# A Greasy Groove Beside a Polar Loop: Reading an Antibody Interface

How does one protein surface hold both oil and water? The target here is a PEP-utilising enzyme mobile domain-containing protein from Mycobacteriales, and its site poses exactly that problem. Helices offer nonpolar side chains: Leu34, Phe37, Ile55, Pro58, Ile79, Leu80 and Phe84. Between them runs a polar loop, Thr50 to Gly53, with exposed backbone, and His76 lies close by. A binder must cover the grease without leaving the polar groups unsatisfied.

Target sequence: MTETWTPAGTGAFVSGTEPVEGTVVEIKTTEDVLPLFDDCPSDLIVLLHTSGGTILSPLFSDIKGVISTVGGKGSHVAILSREFGIPCVMGAELSDEALNGRHVRIETDGSVRVAG

Our binder is an antibody Fv, with a heavy and a light chain, each numbered sequentially from its first residue.

Starting design, heavy and light chains: VH: QVQLVQSGAEVKKPGSSVKVSCKASGGTLSNYWISWVRQAPGQGLEWMGGIIPIIGFTNYAQKFQGRVTITADESTSTAYMELSSLRSEDTAVYYCARAEVEENFDLAGMDVWGQGTLVTVSS VL: AIRMTQSPSSVSASVGDRVTITCRASQGVYKFLAWYQQKPGRAPKLLISTASNLESGVPSRFSGGGSGRGFTLTISSLQLEDFATYYCQQYLIFPFTFGQGTKVEIK

A model of the two together, with the target as the first chain:
């Protein structure tokens, strides 16, 4: 069996020291966050379209990684990610491929790959 | 223009519970962050926890986890804080305070405060 | 939890004095730092958010500075109505935490 990874995007790697894999949950509204407090997957990678993070902060002790399509190293999300030692990609330019529910890998060069 | 009006002072016995209300007048609480902050006589401010009523998101300070329950009633624009298993050191003024929830999921500073509710715990 | 430590605990000052209050965080809080004023028997009042942004209606003699772990609140020319207790608060991460307060008293 070959491991197959397709490029899904790239951004600025602003937190973490090692690659991480996990299942993406896309958060578009504050309502999307609530189910995760009840049942946080052990391999959760959060995909955001915002740079703030206060409401998300309770998740940071449990998540594997963060991808945001906006912001940079000074964003609240990036600051929180560094405090918790979590791999974080900011300002990600993602492919047209829907990533929600997909298994992805964040590389330390800021590339994001999706499994086959 | 929005005001937070809290319920009146209470005297409680040790081991009992208290439920303090915080009603918005001239506005809503539904899509705001509502904190509860207490202040023992002559002491500083202590954050207890909070809620975003419309989605039911809550967070509690570890010190109060298991004893505090924060809820809201959207139909009456009222938030509640219930503290159980009361002790004499729970004697304090209890404040509610409102902060905007920003579009980017950050919270603003707490710019609207209730008048406070004195809870006295004595035998 | 992030501990917030204020200094001094109290200051005795006269009208017209410049007063500076320091707040230090046990961890970096970037600029998620607020300052509150509280008069006896009254609820706290938000003066400054994001370390340096004056809230609407707050006099320009108040200013905030700092970032990361060290912050200041400055009153450039103290007025009678400024005798109160001042609190810093971090709101970067739950649980939110306050400094222990600084009481500004009439000399």
């Amino acid at each position: 069996m070959t491991e197959t990874w397709t490029p899904a995007g790239t951004g600025a790697f602003v937190s973490g020291t090692e690659p991480v894999e996990g299942t993406v949950v896309e958060i578009k509204t504050t309502e999307d966050v609530l189910p995760l407090f009840d049942d946080c997957p052990s391999d959760l990678i959060v995909l955001l379209h915002t740079s703030g993070g206060t409401i998300l902060s309770p998740l940071f002790s449990d998540i594997k990684g963060v991808i945001s399509t906006v912001g940079g190293k000074g964003s609240h999300v990036a600051i929180l990610s560094r405090e918790f030692g979590i791999p974080c990609v900011m300002g990600a330019e993602l492919s047209d491929e829907a990533l929600n529910g997909r298994h992805v890998r964040i590389e330390t060069d800021g590339s994001v790959r999706v499994a086959g | 223009q929005v005001q937070l009006v809290q319920s009146g002072a209470e005297v409680k016995k040790p081991g009992s519970s208290v439920k303090v209300s915080c009603k918005a007048s001239g506005g809503t609480l539904s899509n705001y962050w509502i904190s509860w902050v207490r202040q023992a006589p002559g002491q500083g401010l202590e954050w207890m926890g909070g809620i975003i009523p419309i989605i039911g998101f809550t967070n509690y300070a570890q010190k109060f986890q298991g004893r505090v329950t924060i809820t809201a009633d959207e139909s009456t624009s009222t938030a509640y804080m219930e503290l159980s298993s009361l002790r004499s050191e729970d004697t304090a003024v209890y404040y509610c305070a409102r902060a905007e929830v920003e579009e980017n999921f950050d919270l603003a500073g707490m710019d609207v405060w209730g008048q406070g509710t004195l809870v006295t715990v004595s035998s | 939890a992030i501990r917030m430590t204020q200094s001094p605990s109290s200051v005795s000052a006269s009208v017209g004095d410049r007063v500076t209050i320091t707040c230090r965080a046990s961890q970096g809080v970037y600029k998620f730092l607020a300052w509150y004023q509280q008069k006896p028997g009254r609820a706290p009042k938000l003066l400054i958010s994001t370390a340096s942004n004056l809230e609407s209606g707050v006099p320009s003699r108040f200013s905030g500075g700092g970032s990361g772990r060290g912050f200041t609140l400055t009153i450039s020319s103290l007025q009678l109505e400024d005798f109160a207790t001042y609190y810093c608060q971090q709101y970067l991460i739950f649980p939110f935490t306050f400094g222990q307060g600084t009481k500004v008293e009439i000399k």

The structures, and every gain, loss or tie reported below, are computational estimates, not measurements. The starting design is our first incumbent; each variant is built on the incumbent of its moment.

## 1. Light phenylalanine 32 to leucine

Problem: Light Phe32, in the first light-chain loop (CDR-L1), packs against the target's His76. Does the mutation of light phenylalanine 32 to leucine sacrifice binding strength?

Solution: No, predicted strength is preserved, and the incumbent stays. Leu32 still packs on His76. A likely reason is that leucine, though not aromatic, is still nonpolar and large enough to cover the histidine.

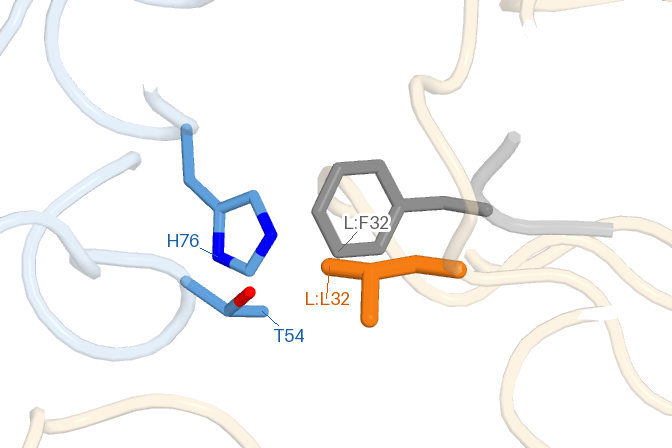
Light phenylalanine 32 to leucine, with the old side chain in gray, the new one in orange and the target's Thr54 and His76 in blue. Here and below, any dashes link polar atoms that lie close in one sampled model; the text goes by what most predictions agree on, which may be fewer bonds.

## 2. Light isoleucine 93 to methionine

Problem: Light Ile93, in CDR-L3, packs on the target's Leu80 and Phe84. Sort light isoleucine 93 to methionine into one of three bins: stronger binder, weaker binder, or no change.

Solution: Stronger binder, by prediction, so Met93 enters the incumbent. It touches the same Leu80 and Phe84, while neighbouring light Phe94 gains a backbone hydrogen bond to the target's Ser57. Perhaps methionine's longer, flexible, nonpolar chain suits this greasy patch better.

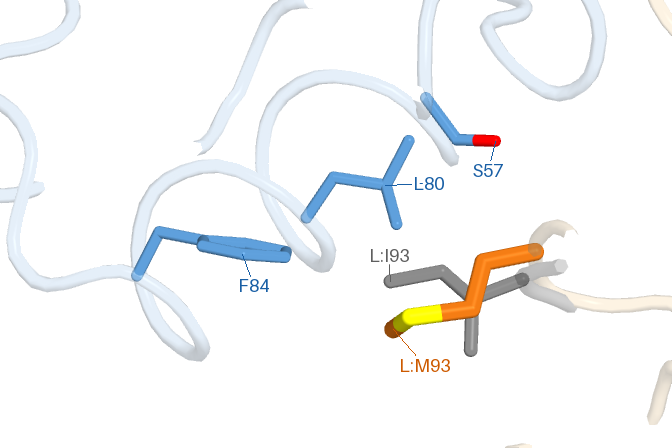
Light isoleucine 93 to methionine, beside the target's Ser57, Leu80 and Phe84.

## 3. Heavy asparagine 104 to aspartate, light methionine 93 to isoleucine, light phenylalanine 94 to leucine

Problem: Three mutations arrive together. Heavy Asn104, in CDR-H3, packs on the target's Gly52 and pairs with it backbone to backbone. Light Met93 covers Leu80 and Phe84. Light Phe94 packs on Thr54 and Pro58, and its backbone bonds to Ser57. Is this variant a gain, a loss, or neutral with respect to binding?

Solution: A predicted loss; the incumbent stays. Asp104 keeps both Gly52 contacts, Ile93 adds Ser57, and Leu94 gives up only Thr54. Light Gln27 also loses its hydrogen bond to the target's Glu83. Returning isoleucine to position 93 undoes the previous gain, which may contribute, but the three effects cannot be separated.

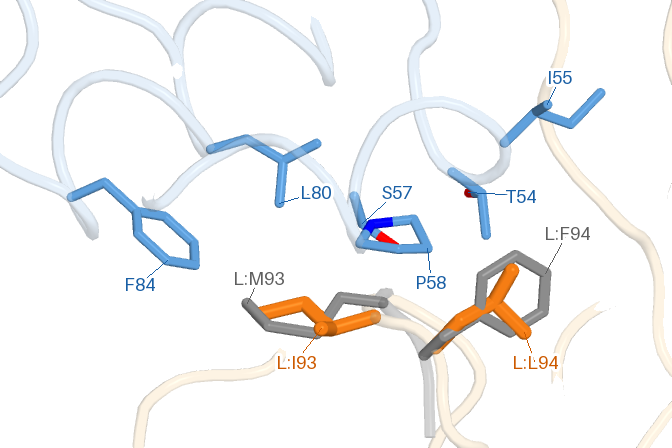
Light methionine 93 to isoleucine and light phenylalanine 94 to leucine, near the target's Thr54, Ile55, Ser57, Pro58, Leu80 and Phe84.

## 4. Heavy isoleucine 55 to proline, heavy phenylalanine 57 to asparagine, heavy phenylalanine 105 to glycine

Problem: In CDR-H2, heavy Ile55 packs on the target's Thr30 and Glu31, and heavy Phe57 on Leu34, Phe37 and Ile55. In CDR-H3, heavy Phe105 packs on Ile27, Thr29, Thr30 and Leu56, with backbone pairing to Thr54 and Ile55. Would you expect these three mutations together to loosen the binder's hold on the target?

Solution: Yes, the hold is predicted to loosen, and the incumbent stays. Pro55 adds contact with Leu34, and Asn57 drops only Ile55, but Gly105 merely grazes Gly52, Gly53 and Thr54. The likeliest reason is lost nonpolar cover: glycine has no side chain to replace the phenylalanine ring.

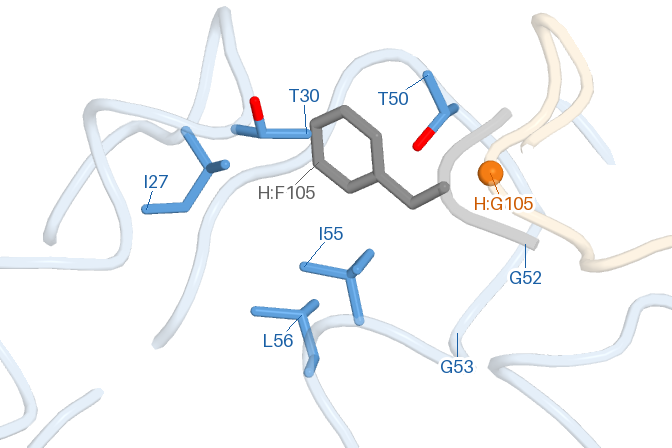
Heavy phenylalanine 105 to glycine, with the target's Ile27, Thr30, Thr50, Gly52, Gly53, Ile55 and Leu56.

## 5. Light tyrosine 91 to leucine

Problem: Light Tyr91, in CDR-L3, only brushes the target's Thr54. Could you give me your best estimate of whether light tyrosine 91 to leucine strengthens, weakens or preserves binding to the target?

Solution: Weakens it, and by a large margin, in the model's estimate. The incumbent stays. Leu91 grazes Thr54 and His76. Nearby, light Phe94 loses Thr54, and heavy Phe105 takes up the contact with the target's Ile55 that heavy Leu107 gives up. These small shifts do not explain so large a drop.

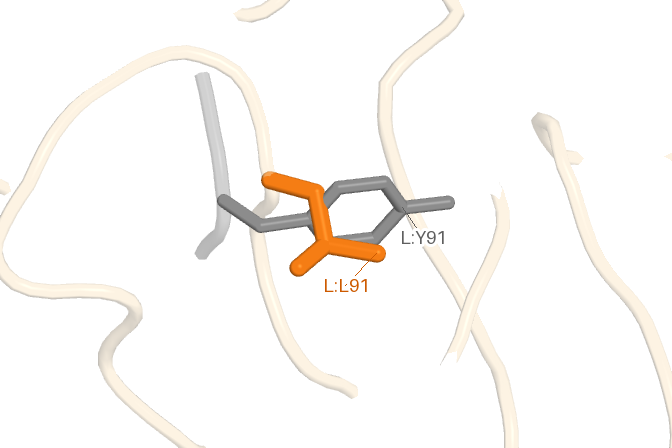
Light tyrosine 91 to leucine, with no target residue close enough to be drawn.

## 6. Heavy phenylalanine 105 to tyrosine, light phenylalanine 32 to arginine, light phenylalanine 96 to aspartate

Problem: Three aromatic rings change at once. Heavy Phe105 packs on the target's Ile27, Thr29, Thr30 and Leu56, light Phe32 on His76, and light Phe96, in CDR-L3, on Thr54. Does this variant outperform the incumbent at binding?

Solution: No, it is predicted to underperform badly, and the incumbent stays. The model cannot place this complex reliably, so there are no new contacts to read. Two of the mutations put a charge where an aromatic ring had packed, a plausible cost, though no single change can be blamed.

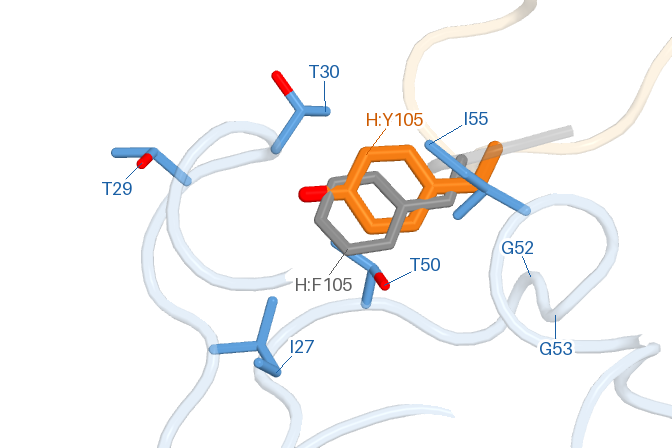
Heavy phenylalanine 105 to tyrosine, around the target's Ile27, Thr29, Thr30, Thr50, Gly52, Gly53 and Ile55.

## 7. Heavy glycine 56 to serine

Problem: Heavy Gly56 sits in CDR-H2 between two residues that touch the target, yet makes no lasting contact itself. Does heavy glycine 56 to serine sacrifice binding strength?

Solution: No, predicted strength holds level, and the incumbent stays. Ser56 makes no lasting contact either. A small polar side chain that meets nothing on the target probably has little to add or spoil.

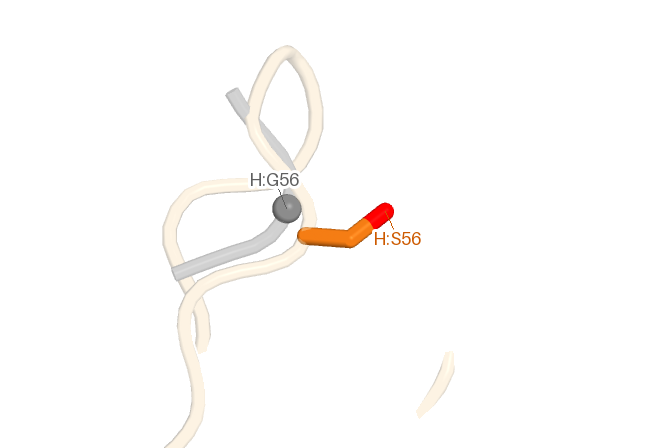
Heavy glycine 56 to serine, with no target residue close enough to be drawn.

## 8. Heavy phenylalanine 57 to leucine, light tyrosine 30 to arginine, light phenylalanine 94 to tryptophan

Problem: Heavy Phe57 packs on the target's Leu34, Phe37 and Ile55. Light Tyr30, in CDR-L1, packs on Ile79. Light Phe94 packs on Thr54 and Pro58, with its backbone bonded to Ser57. Which bin takes this triple variant: stronger binder, weaker binder, or no change?

Solution: Weaker binder, by a large predicted margin; the incumbent stays. Arg30 keeps Ile79 and gains a hydrogen bond to the backbone of Gly74. But Leu57 reaches only Phe37, and Trp94 adds Ile55 while losing the backbone bond to Ser57. Reduced nonpolar cover at heavy 57 may matter, but the mutations came together.

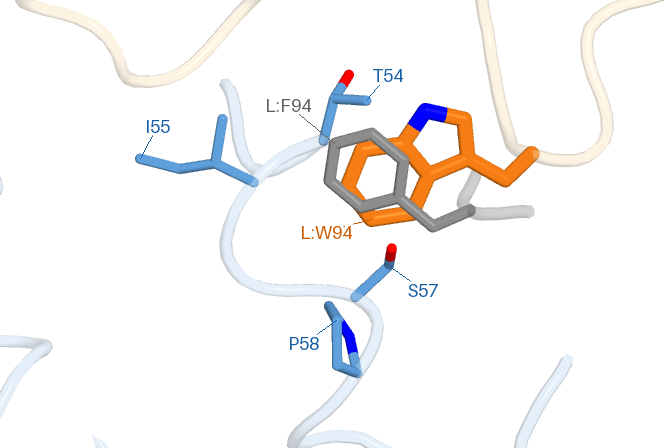
Light phenylalanine 94 to tryptophan, beside the target's Thr54, Ile55, Ser57 and Pro58.

## 9. Heavy phenylalanine 57 to arginine, heavy aspartate 106 to asparagine, light tyrosine 30 to lysine

Problem: Heavy Phe57 covers the target's Leu34, Phe37 and Ile55, and light Tyr30 covers Ile79. Heavy Asp106, in CDR-H3, packs on Gly52 and His76, and its side chain hydrogen-bonds to Thr54, His76 and the backbone of Gly53 and Thr54. Label this variant as gain, loss, or neutral.

Solution: Loss, and a large one by prediction. The incumbent stays. Again the model finds no placement it can trust, so the new contacts are unknown. Positive charges replace two aromatic rings facing nonpolar residues, which could well hurt; the share owed to Asn106 remains hidden.

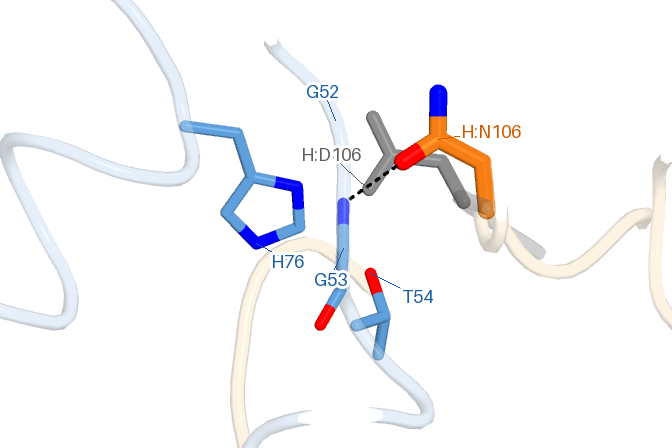
Heavy aspartate 106 to asparagine, with the target's Gly52, Gly53, Thr54 and His76.

## 10. Heavy asparagine 31 to histidine, light tyrosine 91 to asparagine, light leucine 92 to phenylalanine

Problem: Heavy Asn31, in CDR-H1, has no lasting contact, and light Tyr91 only skims the target's Thr54. Light Leu92, in CDR-L3, packs on His76 and Leu80, with a backbone hydrogen bond to His76. Would you expect the three mutations to loosen this binder's hold?

Solution: No, the hold is predicted to tighten, and all three mutations join the incumbent. Phe92 keeps its old contacts and adds Ile79, while His31 and Asn91 touch little more than before. The larger aromatic ring probably covers more nonpolar surface, but nothing here isolates its contribution.

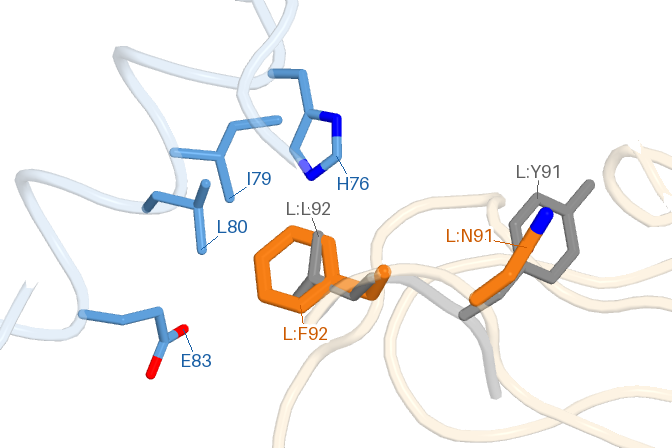
Light leucine 92 to phenylalanine and light tyrosine 91 to asparagine, near the target's His76, Ile79, Leu80 and Glu83.

## 11. Heavy isoleucine 55 to threonine, heavy phenylalanine 105 to tryptophan, light phenylalanine 32 to asparagine

Problem: Heavy Ile55 packs on the target's Thr30, Glu31 and Leu34. Heavy Phe105 packs on Ile27, Thr29, Thr30 and Ile55, and pairs with Ile55 through the backbone. Light Phe32 packs on His76. What is your best estimate: does this variant strengthen, weaken or preserve binding?

Solution: It weakens binding, by this computed estimate, and the incumbent stays. Trp105 touches more residues, adding Lys28, Thr50 and Leu56, but loses the backbone pairing. Thr55 keeps only Glu31, and Asn32 just grazes Thr54 and His76. Smaller, more polar side chains at heavy 55 and light 32 may give too little cover, though the blame cannot be divided.

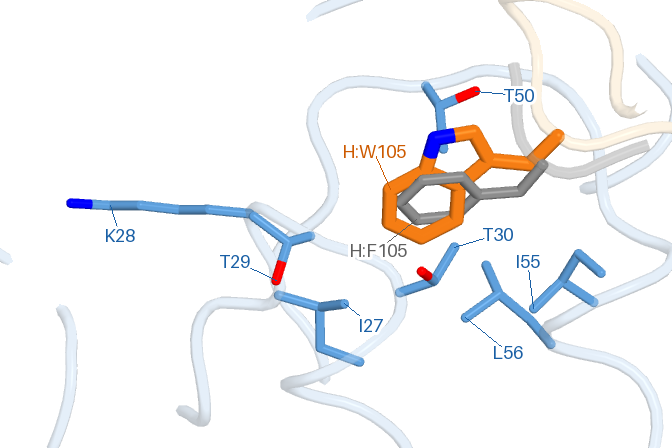
Heavy phenylalanine 105 to tryptophan, among the target's Ile27, Lys28, Thr29, Thr30, Thr50, Ile55 and Leu56.

## 12. Light phenylalanine 94 to leucine

Problem: This mutation returns, now alone and on a changed incumbent. Light Phe94 packs on the target's Thr54 and Pro58, and its backbone bonds to Ser57. Does the variant outperform the incumbent at binding?

Solution: Yes, it is predicted to outperform, and Leu94 is carried forward. It keeps Pro58 and the Ser57 backbone bond but gives up Thr54, while heavy Ile52 gains contact with the target's Ile55. A smaller nonpolar side chain may simply fit better here.

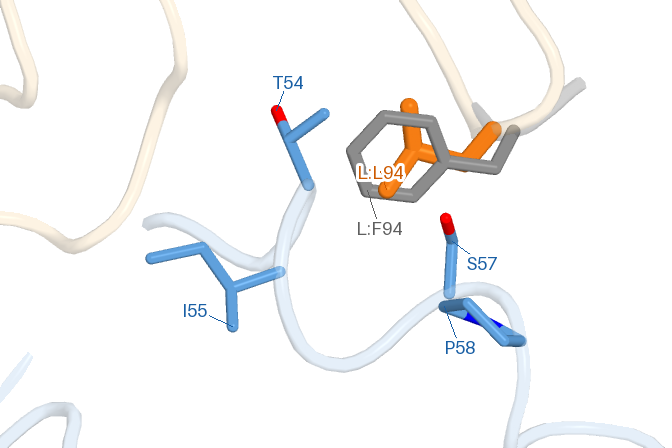
Light phenylalanine 94 to leucine, beside the target's Thr54, Ile55, Ser57 and Pro58.

## 13. Heavy glutamate 103 to aspartate

Problem: Heavy Glu103, near the start of CDR-H3, barely reaches the target's Thr50. Does heavy glutamate 103 to aspartate sacrifice binding strength?

Solution: No, strength is preserved in the prediction, and the incumbent stays. Asp103 has the same glancing contact. The negative charge is unchanged and the side chain only slightly shorter, so a tie seems reasonable.

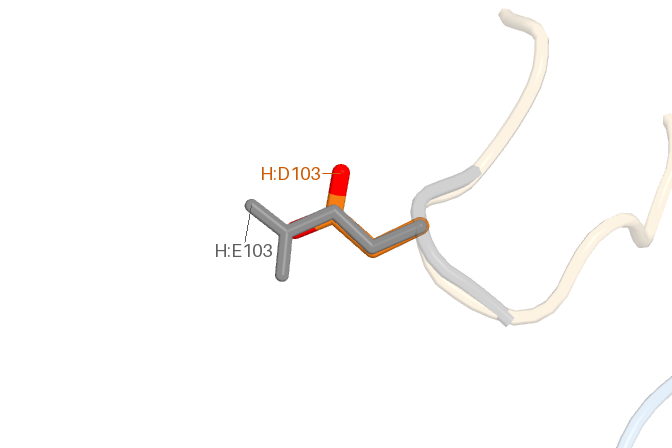
Heavy glutamate 103 to aspartate, with no target residue close enough to be drawn.

## 14. Heavy asparagine 104 to leucine, light tyrosine 30 to leucine, light leucine 94 to aspartate

Problem: Heavy Asn104 packs on and backbone-pairs with the target's Gly52. Light Tyr30 packs on Ile79. Light Leu94 packs on Pro58 and holds Ser57 through its backbone. Stronger binder, weaker binder, or no change?

Solution: Weaker binder, and much weaker by prediction; the incumbent stays. No dependable arrangement emerges, so the new contacts cannot be described. Asp94 sets a charge where a nonpolar side chain met proline, one likely cost among three possible ones.

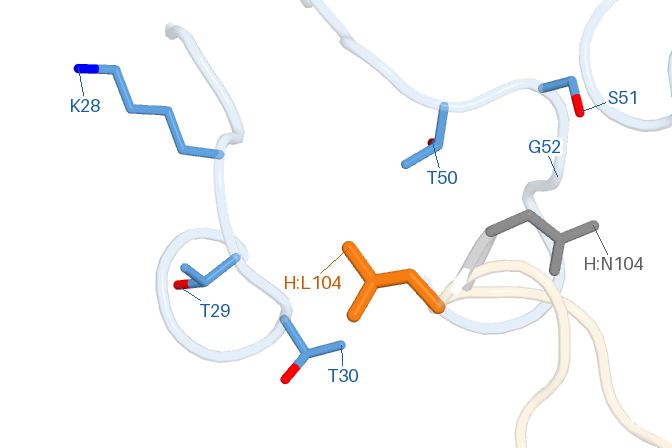
Heavy asparagine 104 to leucine, the variant laid onto the earlier design's pose, with the target's Lys28, Thr29, Thr30, Thr50, Ser51 and Gly52.

## 15. Heavy aspartate 106 to tyrosine

Problem: Heavy Asp106 packs on the target's Gly52 and His76, and its side chain hydrogen-bonds to Thr54, His76 and the backbone of Gly53. Changed alone to tyrosine, is it a gain, a loss, or neutral?

Solution: A large predicted loss, and the incumbent stays. Tyr106 only skims Thr54; the hydrogen bonds are gone. The probable reason is that bulky, uncharged tyrosine cannot stand in for a small, negatively charged side chain at this polar spot.

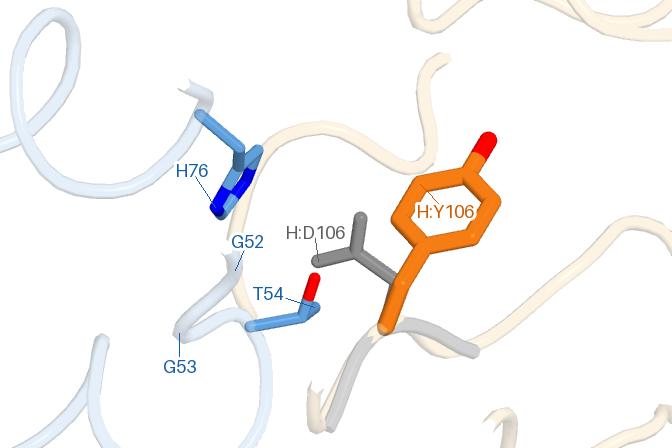
Heavy aspartate 106 to tyrosine, with the target's Gly52, Gly53, Thr54 and His76.

## 16. Light leucine 94 to tyrosine

Problem: Light Leu94 packs on the target's Pro58, with its backbone bonded to Ser57. Would you expect light leucine 94 to tyrosine to loosen the hold?

Solution: Yes, it is predicted to loosen greatly, and the incumbent stays. Tyr94 packs on Ile55 and Pro58 but loses the Ser57 bond. Heavy Phe57 also loses Leu34 and Ile55. The larger, more polar side chain probably fits poorly here.

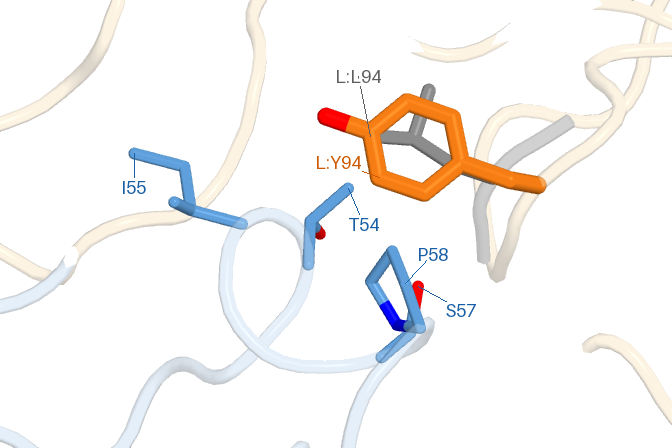
Light leucine 94 to tyrosine, near the target's Thr54, Ile55, Ser57 and Pro58.

## 17. Heavy leucine 107 to isoleucine

Problem: Heavy Leu107, in CDR-H3, packs on the target's Thr54 and Ile55. Does heavy leucine 107 to isoleucine strengthen, weaken or preserve binding, in your best estimate?

Solution: Preserves it, by this computed estimate, and the incumbent stays. Ile107 packs on the same two residues. The side chains are equally nonpolar and alike in size, which likely explains the tie.

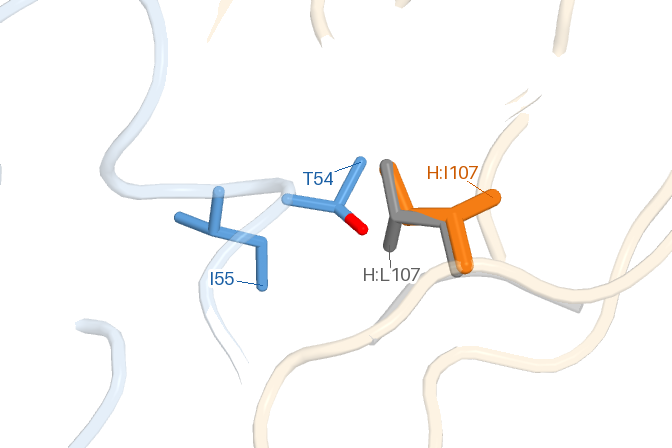
Heavy leucine 107 to isoleucine, with the target's Thr54 and Ile55.

## The final design

The last incumbent is the overall best, predicted to bind far more strongly than the start. It carries heavy His31 and light Asn91, Phe92, Met93 and Leu94.

Final design, heavy and light chains: VH: QVQLVQSGAEVKKPGSSVKVSCKASGGTLSHYWISWVRQAPGQGLEWMGGIIPIIGFTNYAQKFQGRVTITADESTSTAYMELSSLRSEDTAVYYCARAEVEENFDLAGMDVWGQGTLVTVSS VL: AIRMTQSPSSVSASVGDRVTITCRASQGVYKFLAWYQQKPGRAPKLLISTASNLESGVPSRFSGGGSGRGFTLTISSLQLEDFATYYCQQNFMLPFTFGQGTKVEIK

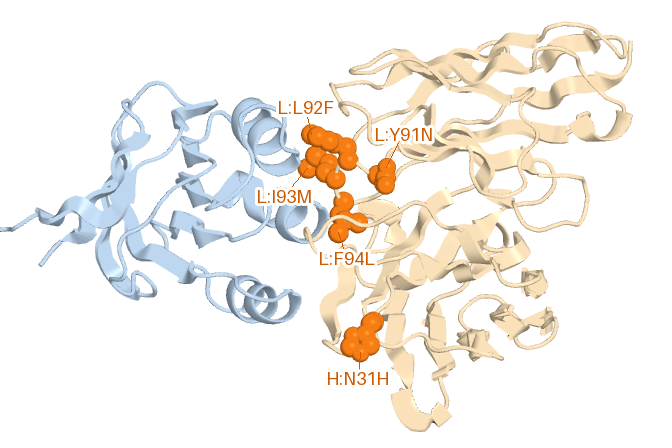
The whole final complex, with the target in pale blue, the binder in pale orange and the side chains that differ from the start as orange spheres.

## What this target wants from a binder

The predictions favor a nonpolar light-chain edge. At light 93, methionine beats isoleucine when tested alone. At light 94, leucine beats phenylalanine on the later incumbent, and tyrosine fails there; tryptophan and aspartate appear only in losing combinations. Phenylalanine at light 92 looks promising against His76, Ile79 and Leu80, but its gain is shared with two other mutations. Light 32 accepts phenylalanine or leucine.

The polar loop wants heavy Asp106: tyrosine alone costs dearly, and asparagine appears only in a losing trio. Heavy Phe57 and Phe105 cover the nonpolar helices and neighbouring loop; every replacement tried loses, though always in company. The same caution applies to heavy Ile55 and Asn104 and light Tyr30 and Phe96, which are best kept until tested singly.

What should be avoided? Chiefly, charge placed against the greasy patches, and bulk at light 94. Light 91 is a warning too: leucine there is predicted to be very harmful, while asparagine sits in a winning trio, and the contacts do not say why. Heavy 56, 103 and 107 tolerate the conservative changes tried, so they offer freedom rather than gain.